# Fitting a helical minibinder to the loops of a cupredoxin domain

A site made of loops poses a mixed chemical problem. Here, on a cupredoxin domain-containing protein, aromatic rings lie among small polar side chains and backbone groups. A binder must cover the rings while replacing any hydrogen bonds that the polar groups lose with water.

Target: MSSTPHPRRTASLVSAAAAALLLATACTSGNGSSTATSTATAPSPASSATTAGAPQITMKNFAFSPTTLTVKAGQKVTVANDDSTAHTVTAAQGKTFDTGNVAPGKTGTFTAPAKSGSYPFVCTYHANMKGTLIVR

Starting 69-residue binder: QLSFEEILDDYKRFLKDFEAKGDKDMAEMLRSEIKEFEELAAQGEAEKAEEIMQASHPRMVEIYRERLR

Co-folded model of the target and the binder:
């Protein structure tokens, strides 16, 4: 009997959008991969991935994403910490790169080594956090 | 092998020592870490928290000894 003035939420709108993601629709025909084959193989992964944005490592759930990142020698790498605790990206050997402490919600950067090769890295605080930087 | 509570107690002790030394970076890191692990336990994810803490604790002891010298 007490009047309960709970403001009615107009929550009715949200449901409409889901259908769009059935992208399989547009290509449901499963037609061929032939259309984009020649272009998708060569240009897409190289040009889009490398030029669309600076290379980035995300730290979340005590893990690096991606766990393997390919960059060019001397390229700056952005590191985003999406966890609630601090992390680092630190070269496993030789101290060739180290972001230092990247606080929760913050970003850091490091510069990829000048010499091509494979460079394992870890978080200084959480030894199970591992990744690999491939420098070409 | 230490229990979740024993490791958490170690982290709280490390936090106090870093605060007394004025090491703000380590103090903030440990404060955040303790909070995260306590929240995981409260959400019923204590096993996940323990797995992470067990793997990380030896490293944290090394860091503690080196930075508190």
């Amino acid at each position: 009997m007490s009047s309960t003035p709970h403001p009615r939420r107009t929550a009715s709108l949200v449901s409409a959008a889901a259908a769009a993601l059935l992208l399989a629709t547009a290509c449901t025909s499963g037609n061929g991969s032939s259309t984009a084959t020649s272009t998708a193989t060569a240009p897409s992964p190289a040009s889009s991935a490398t030029t669309a944005g600076a290379p980035q490592i995300t730290m979340k759930n005590f893990a690096f994403s991606p766990t393997t990142l390919t960059v060019k020698a001397g390229q700056k790498v952005t590191v985003a910490n999406d966890d609630s605790t601090a992390h680092t990206v630190t070269a496993a050997q030789g101290k060739t790169f180290d972001t230092g402490n990247v606080a929760p919600g913050k970003t850091g950067t490091f510069t990829a080594p000048a010499k091509s090769g494979s460079y394992p890295f870890v978080c200084t605080y959480h030894a199970n956090m591992k990744g690999t930087l491939i420098v070409r | 092998q230490l229990s979740f509570e024993e490791i958490l107690d170690d982290y709280k002790r490390f936090l106090k020592d870093f605060e007394a030394k004025g090491d703000k970076d380590m103090a903030e890191m440990l404060r955040s870490e303790i909070k995260e692990f306590e929240e995981l336990a409260a959400q019923g994810e204590a096993e996940k928290a323990e797995e992470i803490m067990q793997a990380s604790h030896p490293r944290m002891v090394e860091i503690y000894r080196e930075r508190l010298r």

All structures and effects on binding are a prediction model's estimates, presumably sensible but not measured.

## E33L

The binder's Glu33, on helix 2, hydrogen-bonds to target Thr85 and His126 and rests against the histidine. Leucine is predicted to be damaging. No reliable complex emerges, probably because a hydrocarbon cannot satisfy these polar partners.

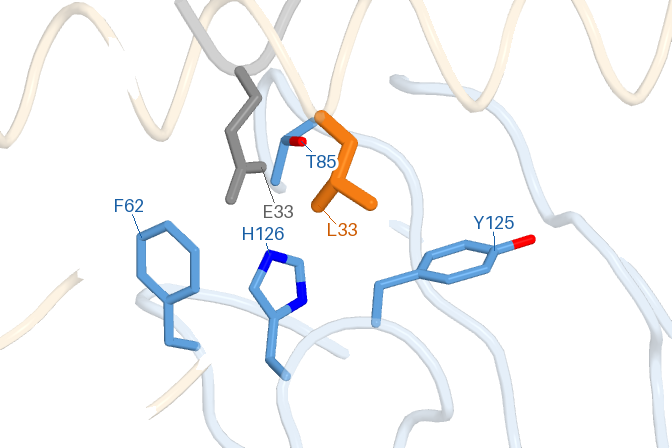
E33L near target Phe62, Thr85, Tyr125 and His126, with the old side chain gray, the new orange and target residues blue. The close-ups each come from a single predicted structure, whose polar contacts are dashed; the discussion ignores those that don't recur across predictions.

## S56Y

Ser56, on the binder's helix 3, lies against target His126. With tyrosine, computed binding goes down. The candidate's placement is uncertain; the ring may be too large for this space.

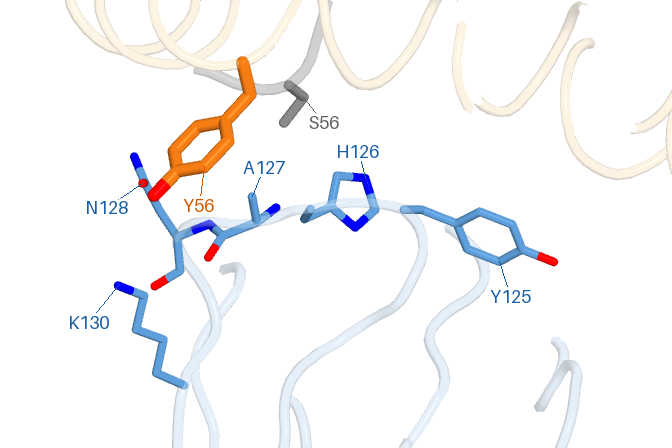
S56Y overlaid on the earlier pose, near target Tyr125, His126, Ala127 and Asn128.

## E33D/F37A

This candidate shortens binder Glu33, the partner of Thr85 and His126, and removes the Phe37 ring that meets target Phe62. It is predicted to bind worse and has no dependable pose. Lost aromatic contact is a plausible cause, though neither mutation is isolated.

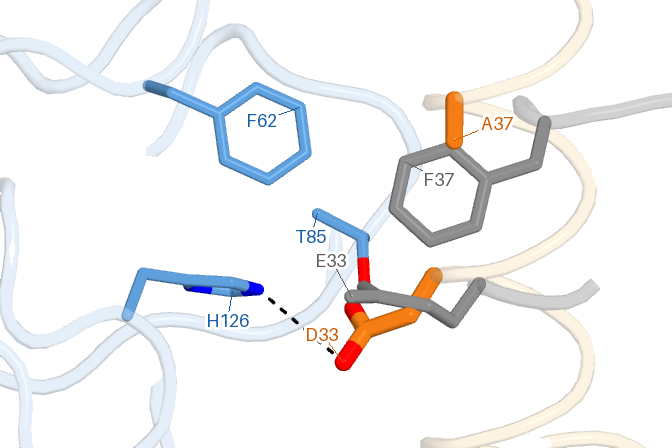
E33D/F37A near target Phe62, Thr85 and His126.

## E33Q/R59Q

Glutamine replaces both binder Glu33, with its two hydrogen-bond partners, and Arg59, which grazes target Thr124, Tyr125 and Ala127. The pair is expected to hurt. Docking becomes uncertain, and either lost charge could be responsible.

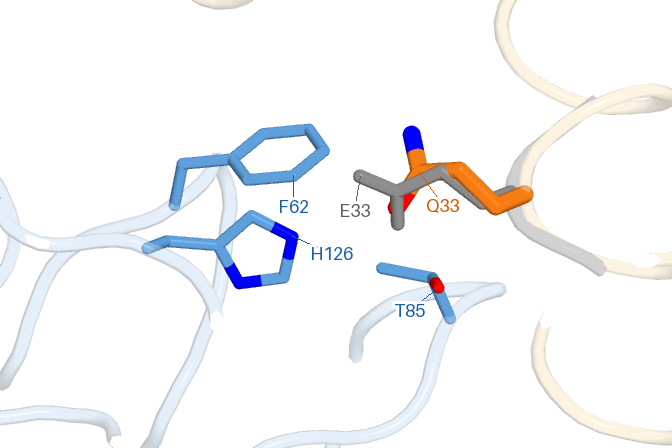
E33Q overlaid on the earlier pose, near target Phe62, Thr85 and His126.

## A55K/I63V

On helix 3, binder Ala55 brushes target Asn128 and Ile63 leans on Tyr125. Computed binding falls, with no trustworthy arrangement of the chains. Valine may cover the tyrosine less well, or lysine may crowd the loop.

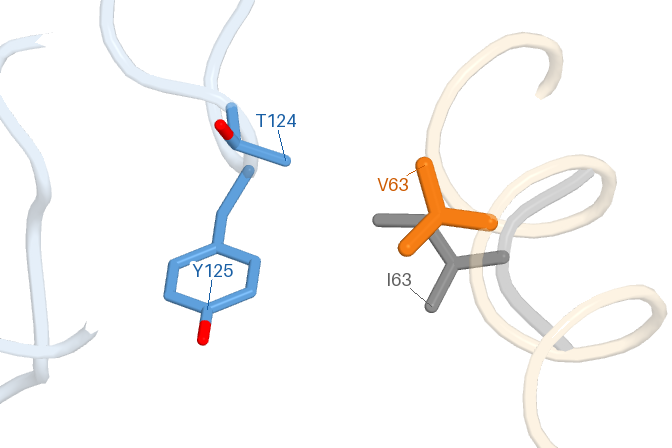
I63V overlaid on the earlier pose, near target Thr124 and Tyr125.

## M26I

The binder's Met26 makes only glancing contact with target Tyr125. Isoleucine is predicted to be damaging, and the complex is poorly defined. Branching next to the backbone may suit this helical position less than methionine's flexible chain.

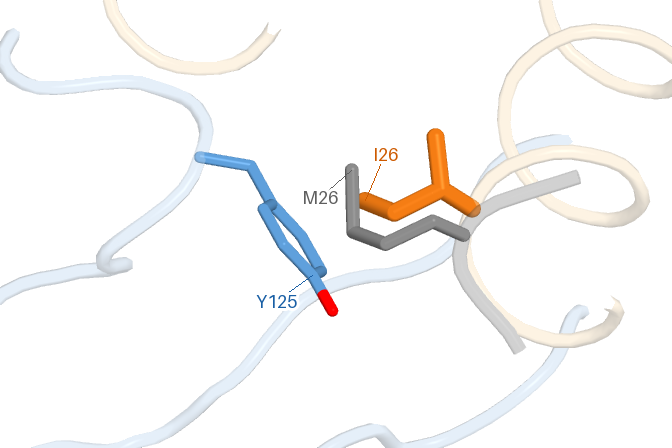
M26I near target Tyr125.

## D25E

Binder Asp25, on helix 2, has no consistent target contact. Glutamate is predicted to be advantageous, and this candidate becomes the working design. Glu25 now meets target Asn101, presumably because of its extra methylene, and binder Arg59 gains a hydrogen bond to the Thr124 backbone.

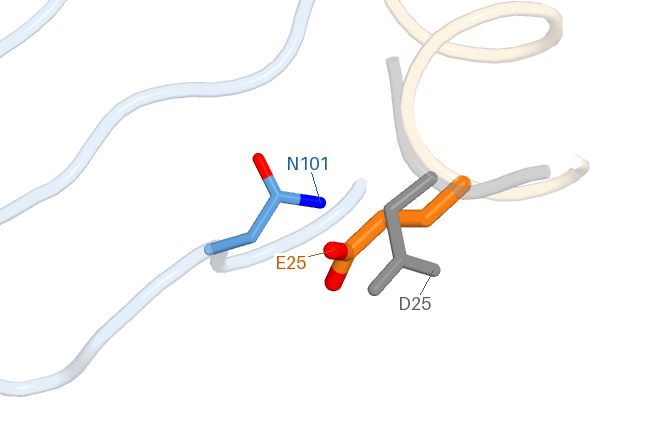
D25E near target Asn101.

## S32G/E33D

In the working design, binder Ser32 and Glu33 both hydrogen-bond to target Thr85, and Glu33 also engages His126. Computed binding goes up, so both mutations are kept.

Gly32 only skims Ser84 and Thr85, but Asp33 retains both hydrogen-bond partners. The backbones of binder Asp33 and Met29 now bond to Thr85, and Glu36 bonds to Ser84, although the Arg59 bond is lost. Two smaller residues may let helix 2 approach the loop more closely. Asp33 also appeared in the unfavorable pairing with F37A, so its context evidently matters.

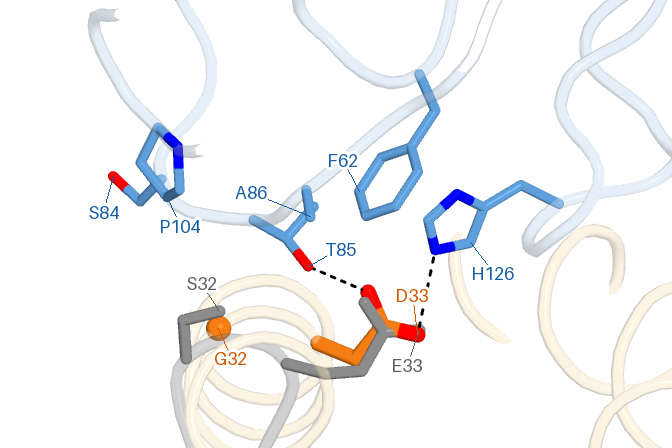
S32G/E33D near target Phe62, Ser84, Thr85, Ala86 and His126.

## E28Q/I52F

Binder Glu28 lightly touches target Ala103 and Pro104, while Ile52 sits against Phe62. The candidate is predicted to bind much worse, without a credible pose. Phenylalanine may overfill the space beside Phe62, but E28Q could contribute.

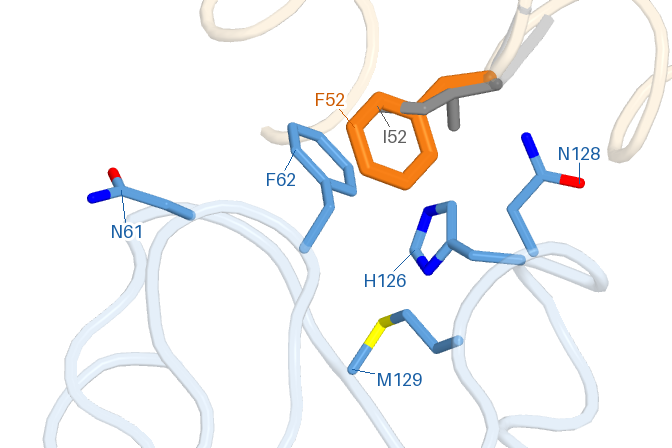
I52F overlaid on the earlier pose, near target Asn61, Phe62, His126 and Asn128.

## E5R/E36Q

Binder Glu5, on helix 1, has no lasting target contact. Glu36 touches target Phe62 and hydrogen-bonds to Ser84, but lies near the similarly negative Asp83. These mutations are expected to help, and both enter the working design.

Gln36 hydrogen-bonds to Asp83 and to the backbone of Ser84 and Thr85, while staying against Phe62. An amide can donate hydrogen bonds where a carboxylate cannot, so repulsion likely becomes attraction. Arg5 makes no steady contact, though its charge could still play a part.

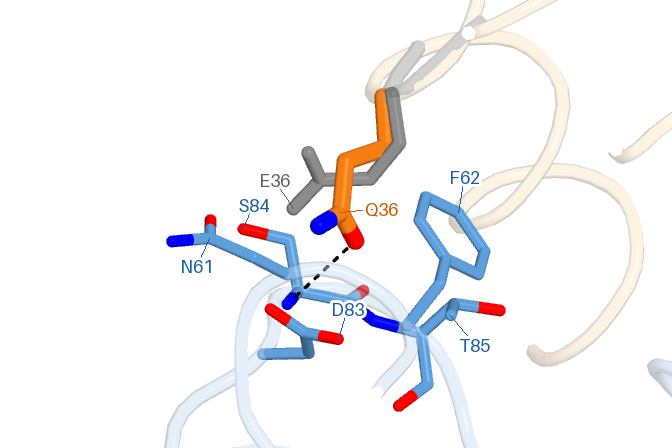
E36Q near target Phe62, Asp83, Ser84 and Thr85.

## Q36L/R59Y

Binder Gln36 bonds to three consecutive residues of the Asp83 loop, whereas Arg59 just reaches target Thr124. Computed binding drops sharply, and no convincing complex forms. Leucine cannot supply the amide's hydrogen bonds, a likely cost, though the tyrosine may add its own.

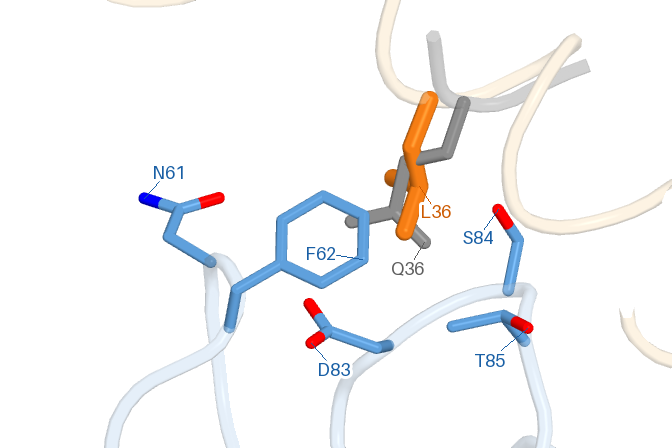
Q36L near target Phe62, Asp83, Ser84 and Thr85.

## M26V/E51A

Binder Met26 now rests on target Tyr125, and Glu51 grazes Asn128. The pair is predicted to be severely damaging, leaving the binder's position unresolved. Valine, like isoleucine, branches beside the backbone and may fit poorly at 26; the share due to E51A is unknown.

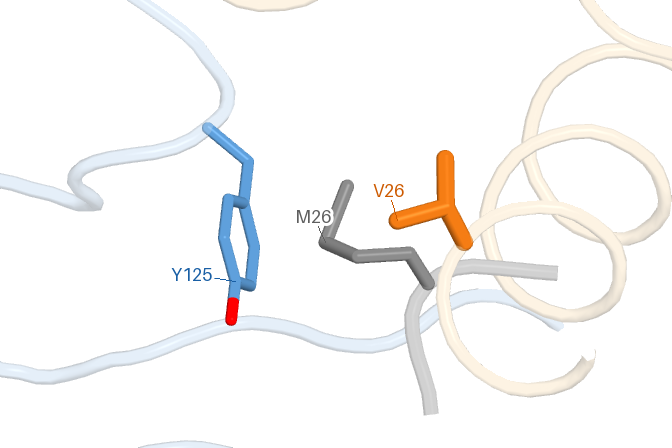
M26V near target Tyr125.

## S3T/K35R

Neither binder Ser3, in a loop, nor Lys35, on helix 2, touches the target consistently. The candidate is predicted to bind better and becomes the working design. Thr3 remains without a partner and Arg35 only brushes target Ser84, so the contacts hardly explain the gain.

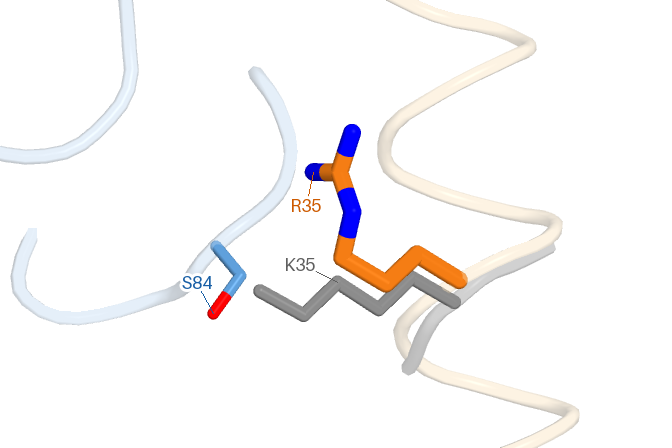
K35R near target Ser84.

## F37V

The binder's Phe37 lies against target Phe62. Valine is expected to hurt. It scarcely reaches the ring, and helix 3 loses both Ile52's contact with target Asn128 and Ser56's hydrogen bond to the Ala127 backbone. The large side chain probably helps seat both helices, consistent with the F37A/E33D result.

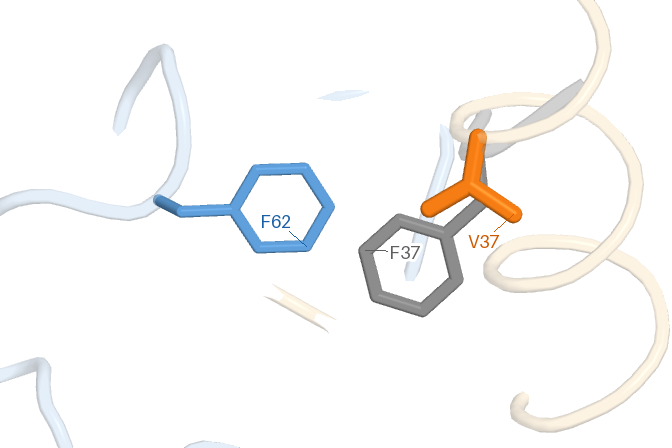
F37V near target Phe62.

## L40M

Binder Leu40, on helix 2, also contacts target Phe62. With methionine, computed binding rises, and the mutation is kept. Met40 has the same partner, so the contacts give no clear reason; its flexible, sulfur-containing chain may fit the ring better.

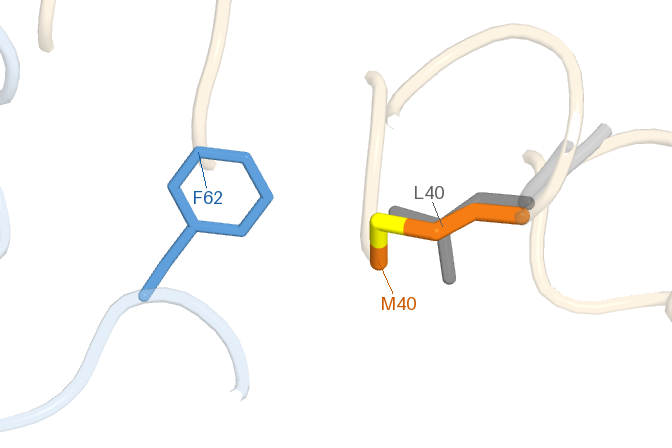
L40M near target Phe62.

## D33N

Binder Asp33 hydrogen-bonds to target Thr85 and His126. Asparagine is predicted to bind far worse, and the model cannot settle on a pose. Since the shape hardly changes, the charge or the second accepting oxygen probably matters, in keeping with the leucine and glutamine candidates.

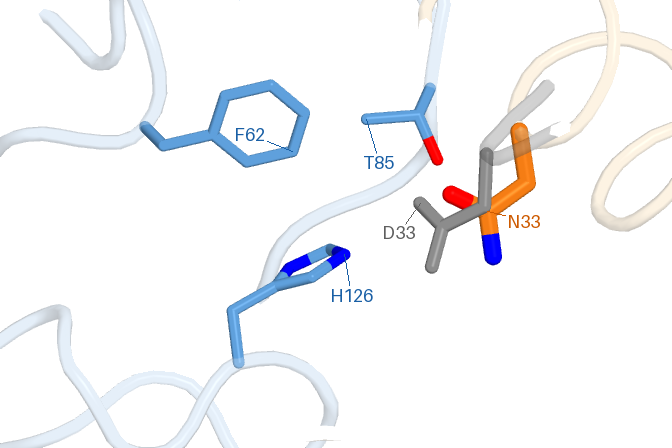
D33N near target Phe62, Thr85 and His126.

## What this target wants from a binder

The best design carries S3T/E5R/D25E/S32G/E33D/K35R/E36Q/L40M. It is predicted to bind far better than the starting binder, with a confidently modelled interface.

Final binder: QLTFREILDDYKRFLKDFEAKGDKEMAEMLRGDIRQFEEMAAQGEAEKAEEIMQASHPRMVEIYRERLR

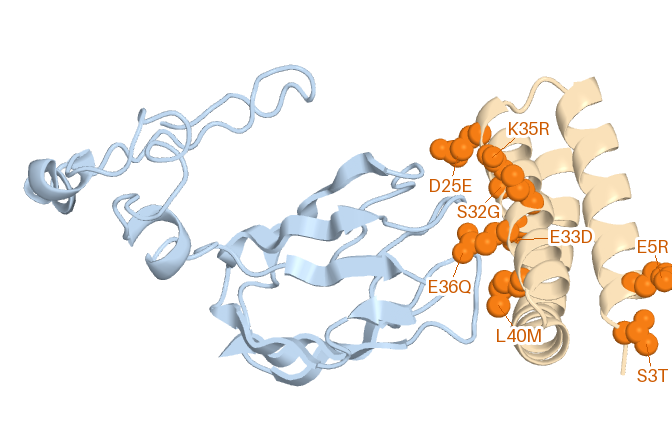
The final complex, with the target pale blue, the binder pale orange and side chains changed from the start as orange spheres.

The predictions favor a polar center on helix 2. Binder position 33 needs a carboxylate for target Thr85 and His126, best as aspartate paired with Gly32. Position 36 suits an amide that can bond to Asp83 and the neighboring backbone, and glutamate at 25 reaches Asn101.

Hydrophobic side chains cover the two flanking rings: binder Phe37, Met40 and Ile52 on target Phe62, and Met26, Met29, Met60 and Ile63 on Tyr125. The small binder Ser56 bonds to the target's Ala127 backbone.

The predictions disfavor a neutral residue at 33, a small one at 37, branching beside the backbone at 26 and a bulky ring at 56. Paired mutations also argue, less firmly, against an acid or a hydrocarbon at 36, an aromatic ring at 52 and a shorter side chain at 63.